Fitting a minibinder to a bacterial phospholipase/carboxylesterase/thioesterase domain-containing protein

The binder covers a surface built largely from loops, where aromatic side chains lie among arginines and acidic residues. This surface belongs to a bacterial phospholipase/carboxylesterase/thioesterase domain-containing protein, possibly represented here by just one domain.

Target sequence: MEERTIRAITHGRYVVVPPANPGPAPMLVGFHGYAESAEQHADRLRAIPGADRWLIVSIQGLNRFYQRRTNDVVAGWMTRQDRELAIADNLAYVASVVDAASREWPTSYTLVYAGFSQGVAMMFRAAASSPRPVAGVIAVCGDVPPELESPALTRVRSALVCHGAGDEWYTAEIFAKDLHRLRGAGVQVRPLDFAGGHEWSDEVARAAAEYLREHHS

Starting binder, 67 residues: MDFDDFDDEDDEELERMLEQVLEEFQQNKELGSEDFYSEAMSILEDKGLSDKEVEKKAAELMRKLRR

Here is the predicted structure of the unmutated complex.
């Protein structure tokens, strides 16, 4: 048995929530977790106080599947199979979505990313390789991906990094390591250690509101 | 499909499977917690748990494994 890979064409999917007021708005780009949807994450982002001043673009992972018990359509960003190829495909995909949204909707120069769980690593990858500067990232319950070295991480200018005290997946040890890595690369880091587990909590929404307000311009 | 439908032998099998994935994650520096999470959730969903039950059961098993 001999394995081969080949590039194929598929359609990605993203959800746009326009800002409440007309005119150029900063863009908030969302990266959902494993077995979630663009809509679920868009709902998180729209619920952040002050988010209605942002053009929200919630990107769905390319790997869509049915969740077994609910029959809902959900998605993931990658598996362990052909990991480097999946990362490269996702980077091109995310860049294309941001570019398309920037052409369709009036936007300012401000770009902030926000990810949950599996979406956090993809978010950091996208921010580190973005053709245009990302002003900051909101990382909730997920890793700085291990392959990003300091030169790449330096491109992430600011990060709100959120850890649930009872999170069995994104643990306090990983959180501390991520803070150290980001700070070592010169990233302006705001840590949040919230009461809760592997979740997008109300504390996260409040911290994100302050973060967005500070980055609106 | 109730979380209480699982017996102790099913719990031990799931714990062993999760422990194996955890060890692979801890030994491979190219993997992040995202890789561990997605593998673990896939294993638990194959056993017929609901989404809420999958996350709850996974948290319980992880607490046991991290002692």
């Amino acid at each position: 048995m001999e394995e081969r890979t080949i590039r194929a064409i598929t359609h990605g999917r993203y959800v746009v929530v326009p800002p409440a007021n007309p005119g150029p708005a900063p863009m908030l780009v969302g990266f959902h977790g494993y077995a979630e949807s663009a809509e679920q994450h868009a709902d998180r982002l729209r619920a952040i106080p002050g988010a209605d001043r942002w053009l929200i673009v919630s990107i769905q992972g390319l790997n869509r599947f049915y969740q077994r018990r609910t029959n809902d359509v959900v998605a993931g960003w990658m598996t362990r199979q052909d990991r480097e190829l999946a990362i490269a495909d996702n980077l091109a995909y995310v860049a294309s979505v941001v570019d398309a949204a920037s052409r369709e909707w009036p936007t300012s120069y401000t770009l902030v990313y926000a990810g949950f769980s599996q979406g956090v690593a993809m978010m950091f990858r996208a921010a580190a390789s973005s053709p245009r500067p990302v002003a900051g990232v909101i990382a909730v319950c997920g890793d700085v991906p291990p392959e990003l070295e300091s030169p790449a991480l330096t491109r992430v200018r600011s990060a709100l990094v959120c850890h649930g005290a009872g999170d069995e997946w994104y643990t306090a040890e990983i959180f501390a390591k991520d803070l150290h890595r980001l700070r070592g690369a010169g990233v302006q880091v705001r840590p949040l250690d919230f009461a809760g587990g592997h979740e997008w909590s109300d504390e996260v929404a409040r911290a994100a509101a302050e973060y967005l307000r500070e980055h609106h311009s | 499909m109730d979380f209480d439908d699982f017996d102790d032998e099913d719990d031990e099998e799931l714990e062993r499977m999760l422990e194996q994935v955890l060890e692979e994650f801890q030994q491979n520096k190219e993997l992040g917690s995202e890789d561990f999470y997605s593998e673990a959730m896939s294993i638990l969903e194959d056993k017929g748990l609901s989404d809420k039950e999958v996350e709850k059961k996974a948290a319980e098993l992880m607490r046991k494994l991290r002692r």

At the start, the binder's second helix makes most of the contacts, meeting the target's aromatic Y34, W169 and H198 and its charged R80, R83, R125 and D143. The third helix rests against target E168 and W169. All structures and outcomes are computed predictions, untested by experiment. Each trial alters the incumbent, the best design so far, and is compared with it.

Trial 1. What does E34→D do in the binder's second helix?

Result: The predicted effect is positive, and this design becomes the incumbent. The glutamate forms salt bridges with target R83 and R125 and lies against Q118 and A121. The shorter aspartate keeps only Q118 and sits near the target's similarly charged D143. These contacts do not explain the gain.

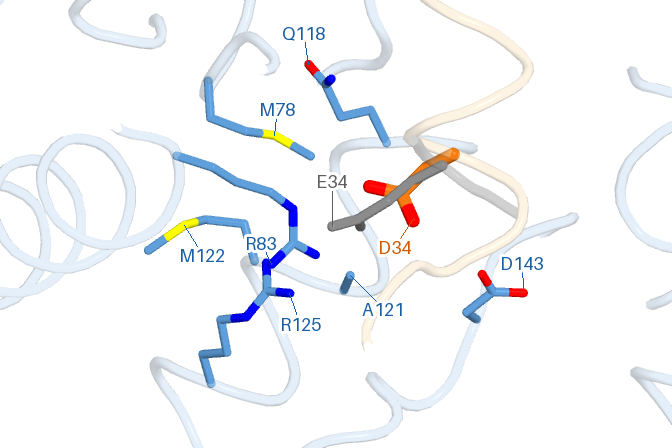
E34→D, with the old side chain gray, the new one orange, and target residues including R83, Q118, R125 and D143 blue. In every panel, a dashed line is a polar contact in that particular model; the text counts only contacts that most of the models share.

Trial 2. What follows from Y37→H in the second helix and R66→A in the third?

Result: The design is expected to be a weaker binder, so the incumbent stays. Histidine still meets target W169 and H198 but misses target Y34, while alanine cannot make the arginine's hydrogen bond to the backbone of target E168. Either loss could matter.

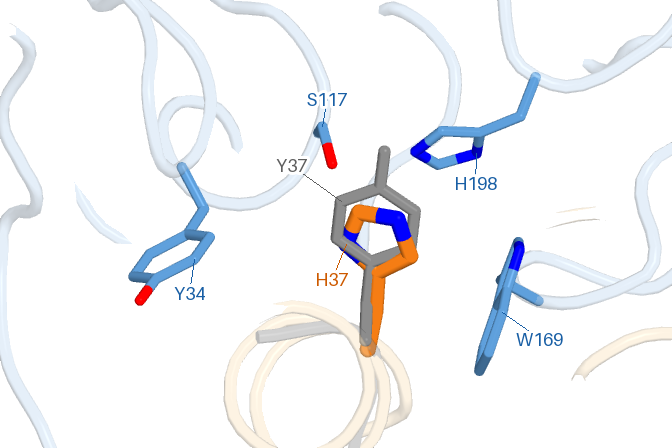
Y37→H beside target Y34, W169 and H198.

Trial 3. How does K29→G, in the loop before the second helix, fare?

Result: It is predicted to be very damaging and is dropped. The lysine only grazes target P146, yet with glycine the binder cannot be placed reliably. So slight a contact explains little; glycine may make the loop too flexible.

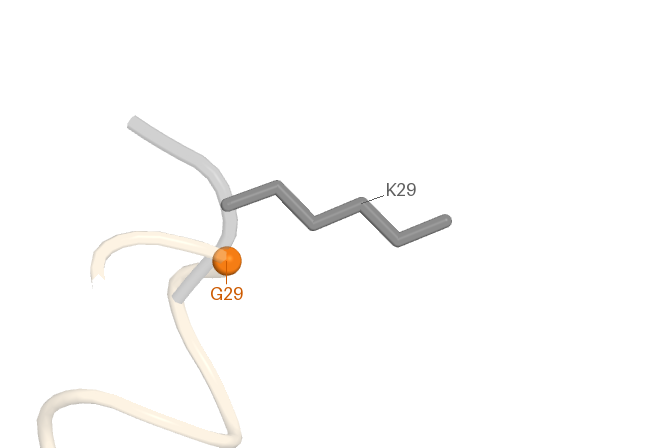
K29→G, with no target residue near enough to draw.

Trial 4. What does Y37→H do alone?

Result: It is predicted to be tolerated, leaving the incumbent in place. The smaller ring again keeps target W169 and H198 and gives up target Y34. That contact seems dispensable, which points to R66→A, alone or in combination, as the problem in trial 2.

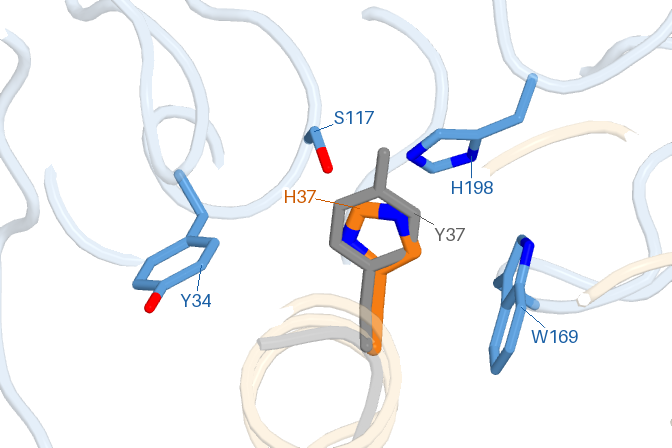
Y37→H with target Y34, S117, W169 and H198.

Trial 5. What happens with E30→Y in the loop and E39→D in the second helix?

Result: The design is far less likely to bind, by the model, and is set aside. Beforehand, binder E30 lies near the like charge of target E84, and binder E39 forms a salt bridge with target R80. Afterwards there is no dependable bound arrangement to inspect, and neither substitution can be singled out.

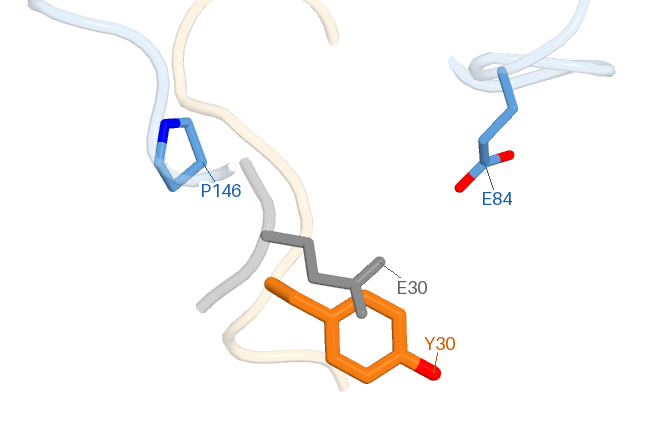
E30→Y near target E84 and P146.

Trial 6. What about M1→Q at the binder's amino terminus, with Y37→V and E39→Y in the second helix?

Result: The predicted effect is negative, and the incumbent stands. Position 1 makes no lasting contact either way. Valine keeps target W169 but loses target Y34 and H198, and the new tyrosine leans on target T79 and R80 without a salt bridge. Binder R66 also loses its hydrogen bond to target E168. Together these losses may outweigh a new salt bridge from binder D34 to target R125.

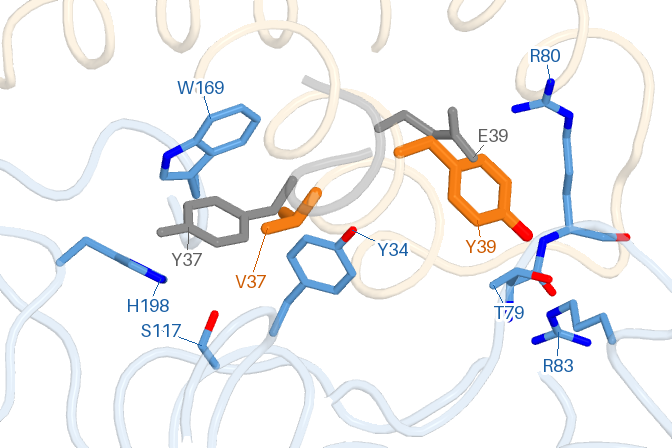
Y37→V and E39→Y with target Y34, T79, R80, W169 and H198.

Trial 7. How do F25→Y in the first helix and S33→L, E39→H and L44→M in the second work together?

Result: The set is predicted to be advantageous and is carried forward. Leucine gives up the serine's side-chain hydrogen bond to target D143, keeps the backbone one, and nestles against target D143, W169 and Y170. Methionine brings position 44 into contact with target W169, while position 25 stays out of the interface. Histidine loses the salt bridge to target R80, but binder E24 forms one instead. Better nonpolar cover of the aromatic rings plausibly helps, though no substitution is isolated.

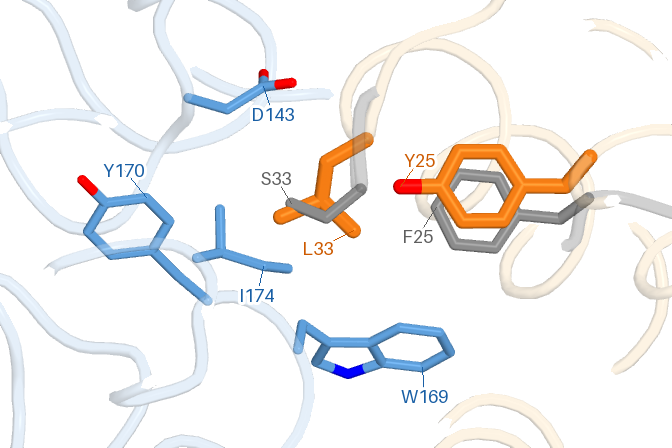
S33→L and F25→Y with target D143, W169, Y170 and I174.

Trial 8. What do S42→A and E45→L do farther along the second helix?

Result: A much weaker binder is expected, and neither is kept. Alanine sits more snugly on target Y34 than serine does. However, the glutamate rests against target R68 and R69 and hydrogen bonds to the R68 backbone, whereas leucine only brushes target Q67 and R69. This polar, basic patch probably suits glutamate better. Binder L33 and M41 also lose touch with target W169 and Y34, respectively.

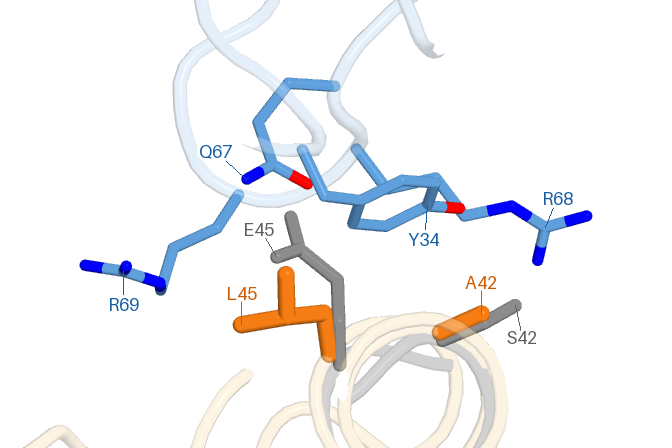
E45→L and S42→A with target Y34, Q67, R68 and R69.

Trial 9. What comes of L33→Y and D46→E, both in the second helix?

Result: The pair is predicted to be damaging, so the incumbent remains. Tyrosine reaches target I174 and hydrogen bonds to the backbone of target W169, but loses target Y170 and the backbone hydrogen bond to target D143. Position 46 keeps its backbone hydrogen bond to target R68, so a poor fit of the larger ring is the likelier cause.

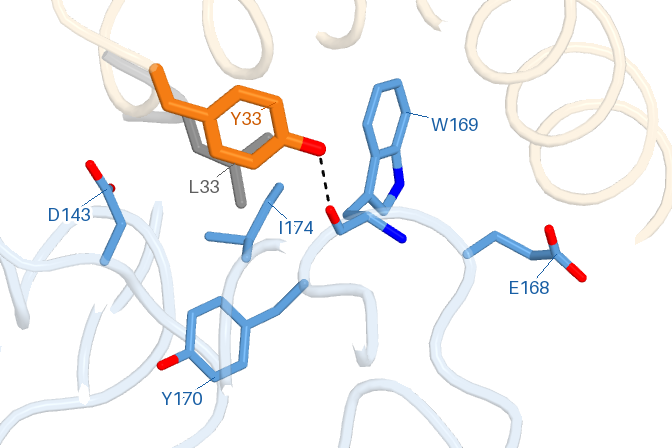
L33→Y among target D143, W169, Y170 and I174.

Trial 10. What if Y37→H comes with its helical neighbour F36→L?

Result: This design is more likely to bind, by the model, and takes over as incumbent. Leucine has much less contact with target W169 than phenylalanine does, and histidine keeps W169 while leaving target Y34 and H198. Meanwhile binder L61 reaches target W169, and binder L33 reaches target I174. The smaller side chains may let the helices settle differently. Since Y37→H alone is neutral in an earlier incumbent, F36→L or the pairing may be responsible.

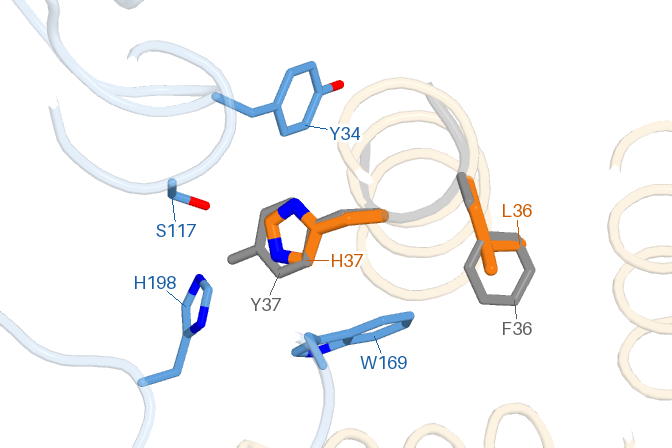
Y37→H and F36→L with target Y34, W169 and H198.

Trial 11. How does K47→F, at the end of the second helix, fare?

Result: The predicted effect is neutral, and it is not adopted. Lysine has no stable partner on the target, and phenylalanine merely skims target R68, apparently too lightly to matter.

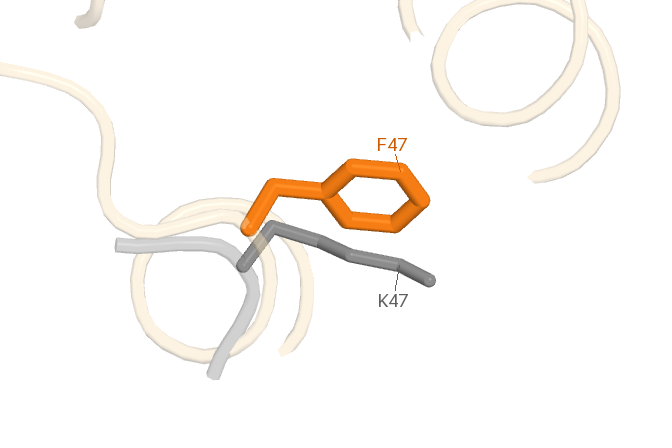
K47→F, with no target residue close enough to show.

Trial 12. What follows from L22→A in the first helix, E30→T in the loop and E55→R in the third helix?

Result: The design is expected to be a stronger binder and becomes the incumbent. Position 22 stays clear of the target. Threonine keeps the backbone hydrogen bond to target R83, shedding both a salt bridge to it and a like-charge encounter with target E84. Arginine lies against target E168, where glutamate puts acid beside acid. Binder D34 also gains a salt bridge to target R83 and a backbone hydrogen bond to target Q118. Reduced repulsion is a reasonable explanation for the group's effect.

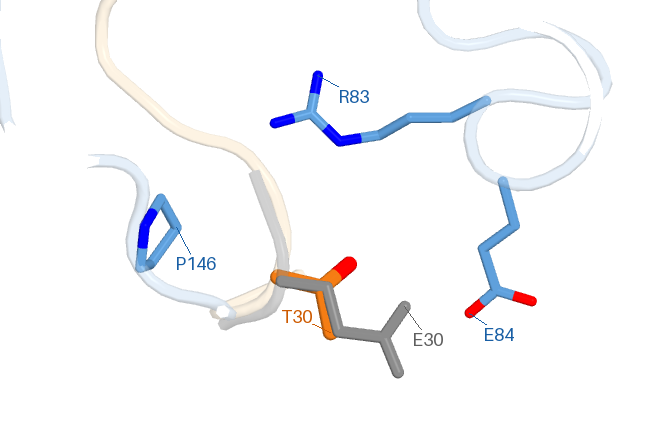
E30→T near target R83, E84 and P146.

Trial 13. What about M41→I and D46→Y in the second helix, with A58→K and R66→K in the third?

Result: The predicted effect is strongly negative, and the set is discarded. Tyrosine forfeits the aspartate's salt bridge to target R68. Position 41 still meets target Y34 and W169, position 58 still meets target E168 and W169, and position 66 loses a faint contact with target E173. Elsewhere, binder L33 leaves target W169, and binder D34 loses its salt bridge to target R83. Lost charge pairing and altered packing could both contribute.

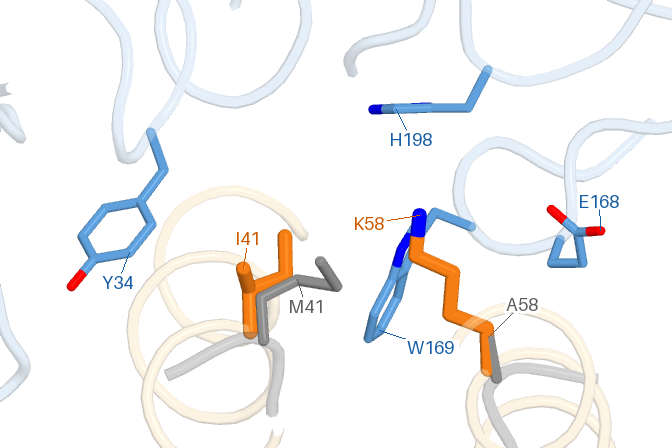
A58→K and M41→I with target Y34, E168, W169 and H198.

Trial 14. What does V54→I do in the third helix?

Result: Binding is about as likely as before, by the model, and the incumbent stays. Neither side chain holds a contact with the target. Binder D34 loses its hydrogen bond to target Q118 and nears target D143, without evident cost.

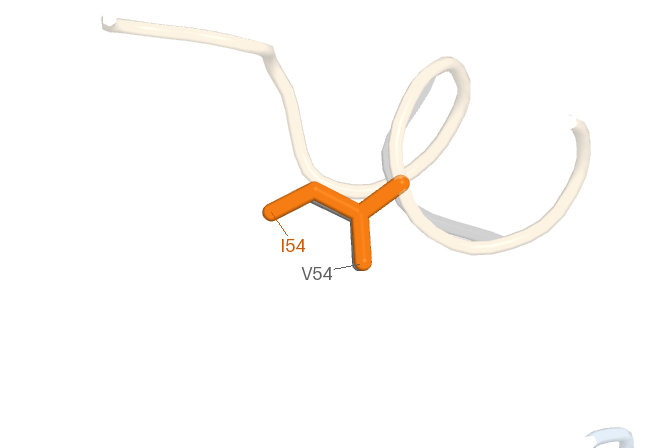
V54→I, with no target residue in drawing range.

Trial 15. What happens with E24→D in the first helix and L33→A in the second?

Result: The pair is predicted to be highly damaging and is not kept. Aspartate scarcely reaches target R80, losing the glutamate's salt bridge. Alanine holds on to target D143 but lacks leucine's contacts with target W169 and Y170. Binder D34 also loses its salt bridge to target R125. Both new side chains may be too short, though their effects cannot be separated.

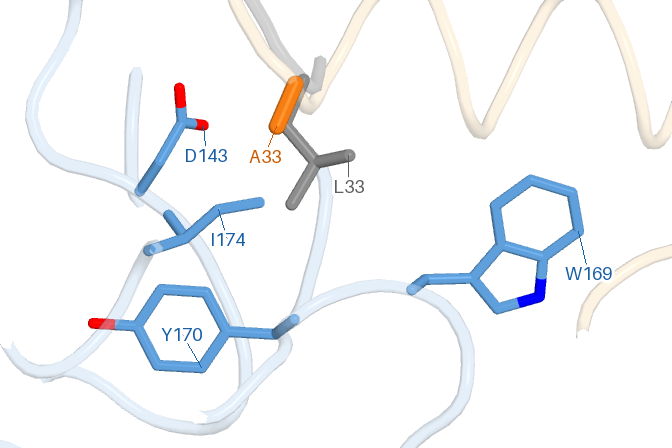
L33→A with target D143, W169, Y170 and I174.

Trial 16. What if V54→I is joined by E15→D in the first helix?

Result: The pair is predicted to be tolerated, and the incumbent is unchanged. Neither position engages the target steadily before or after, which fits the lack of effect from these conservative substitutions.

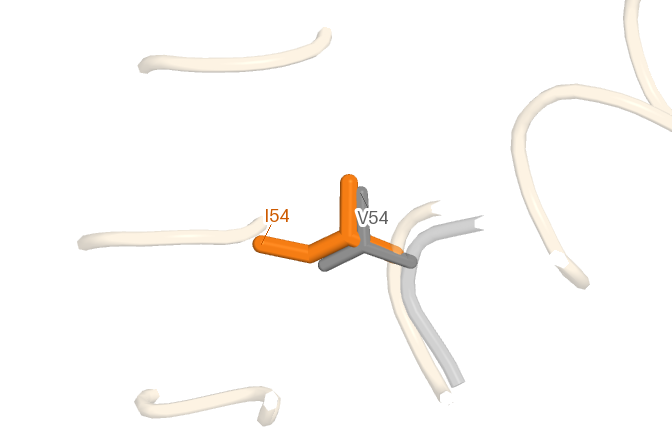
V54→I, with no target residue near enough to appear.

Trial 17. How do L33→M, D34→W and H37→Y in the second helix fare with A59→N in the third?

Result: The design is much less likely to bind, by the model, and the incumbent stands. Beforehand, binder L33 and H37 cover target W169, binder D34 pairs with target R83 and R125, and binder A59 grazes target E168. The variant has no trustworthy placement on the target. A bulky, uncharged tryptophan beside those arginines is a plausible culprit, but the other substitutions may share the blame.

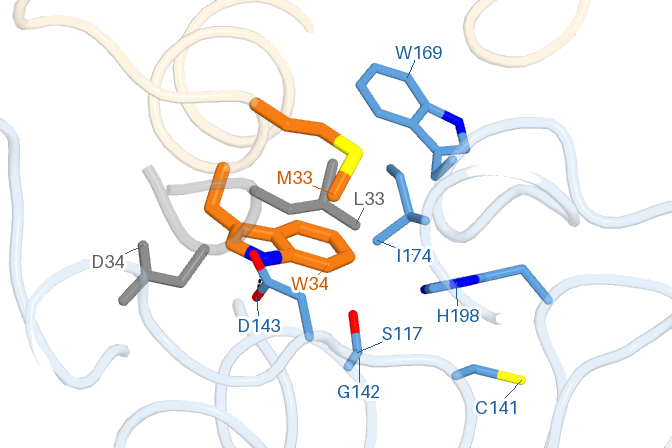
D34→W and L33→M with target residues including S117, D143, W169 and H198.

The best design overall comes from trial 12 and is expected to be a much stronger binder than the start. It carries L22→A, F25→Y, E30→T, S33→L, E34→D, F36→L, Y37→H, E39→H, L44→M and E55→R.

Final sequence: MDFDDFDDEDDEELERMLEQVAEEYQQNKTLGLDDLHSHAMSIMEDKGLSDKEVRKKAAELMRKLRR

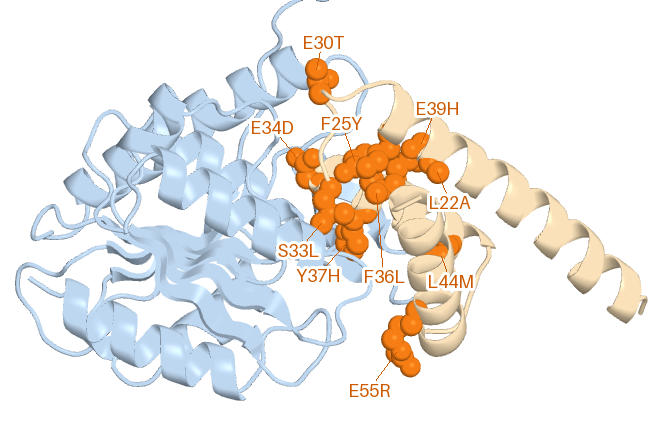
The whole final complex, with the target pale blue, the binder pale orange, and side chains that differ from the start as orange spheres.

The predictions favor a mostly nonpolar face around target W169, supplied by binder L33, H37, A40, M41, M44, A58, L61 and M62. At binder position 33 they favor a medium-sized hydrophobic side chain that reaches target Y170 while the backbone bonds to target D143. Around this face they favor complementary charge: binder E24, D34, E45 and D46 pair with the target's arginines, with aspartate preferred to glutamate at 34, while neutral T30 and basic R55 avoid placing acids beside target E84 and E168.

Most of these preferences are inferred from grouped substitutions. With that caution, the predictions argue against glycine at binder position 29, alanine or tyrosine at 33, a bulky aromatic at 34, a shorter acid at 24, and removing the negative charge at 45 or 46.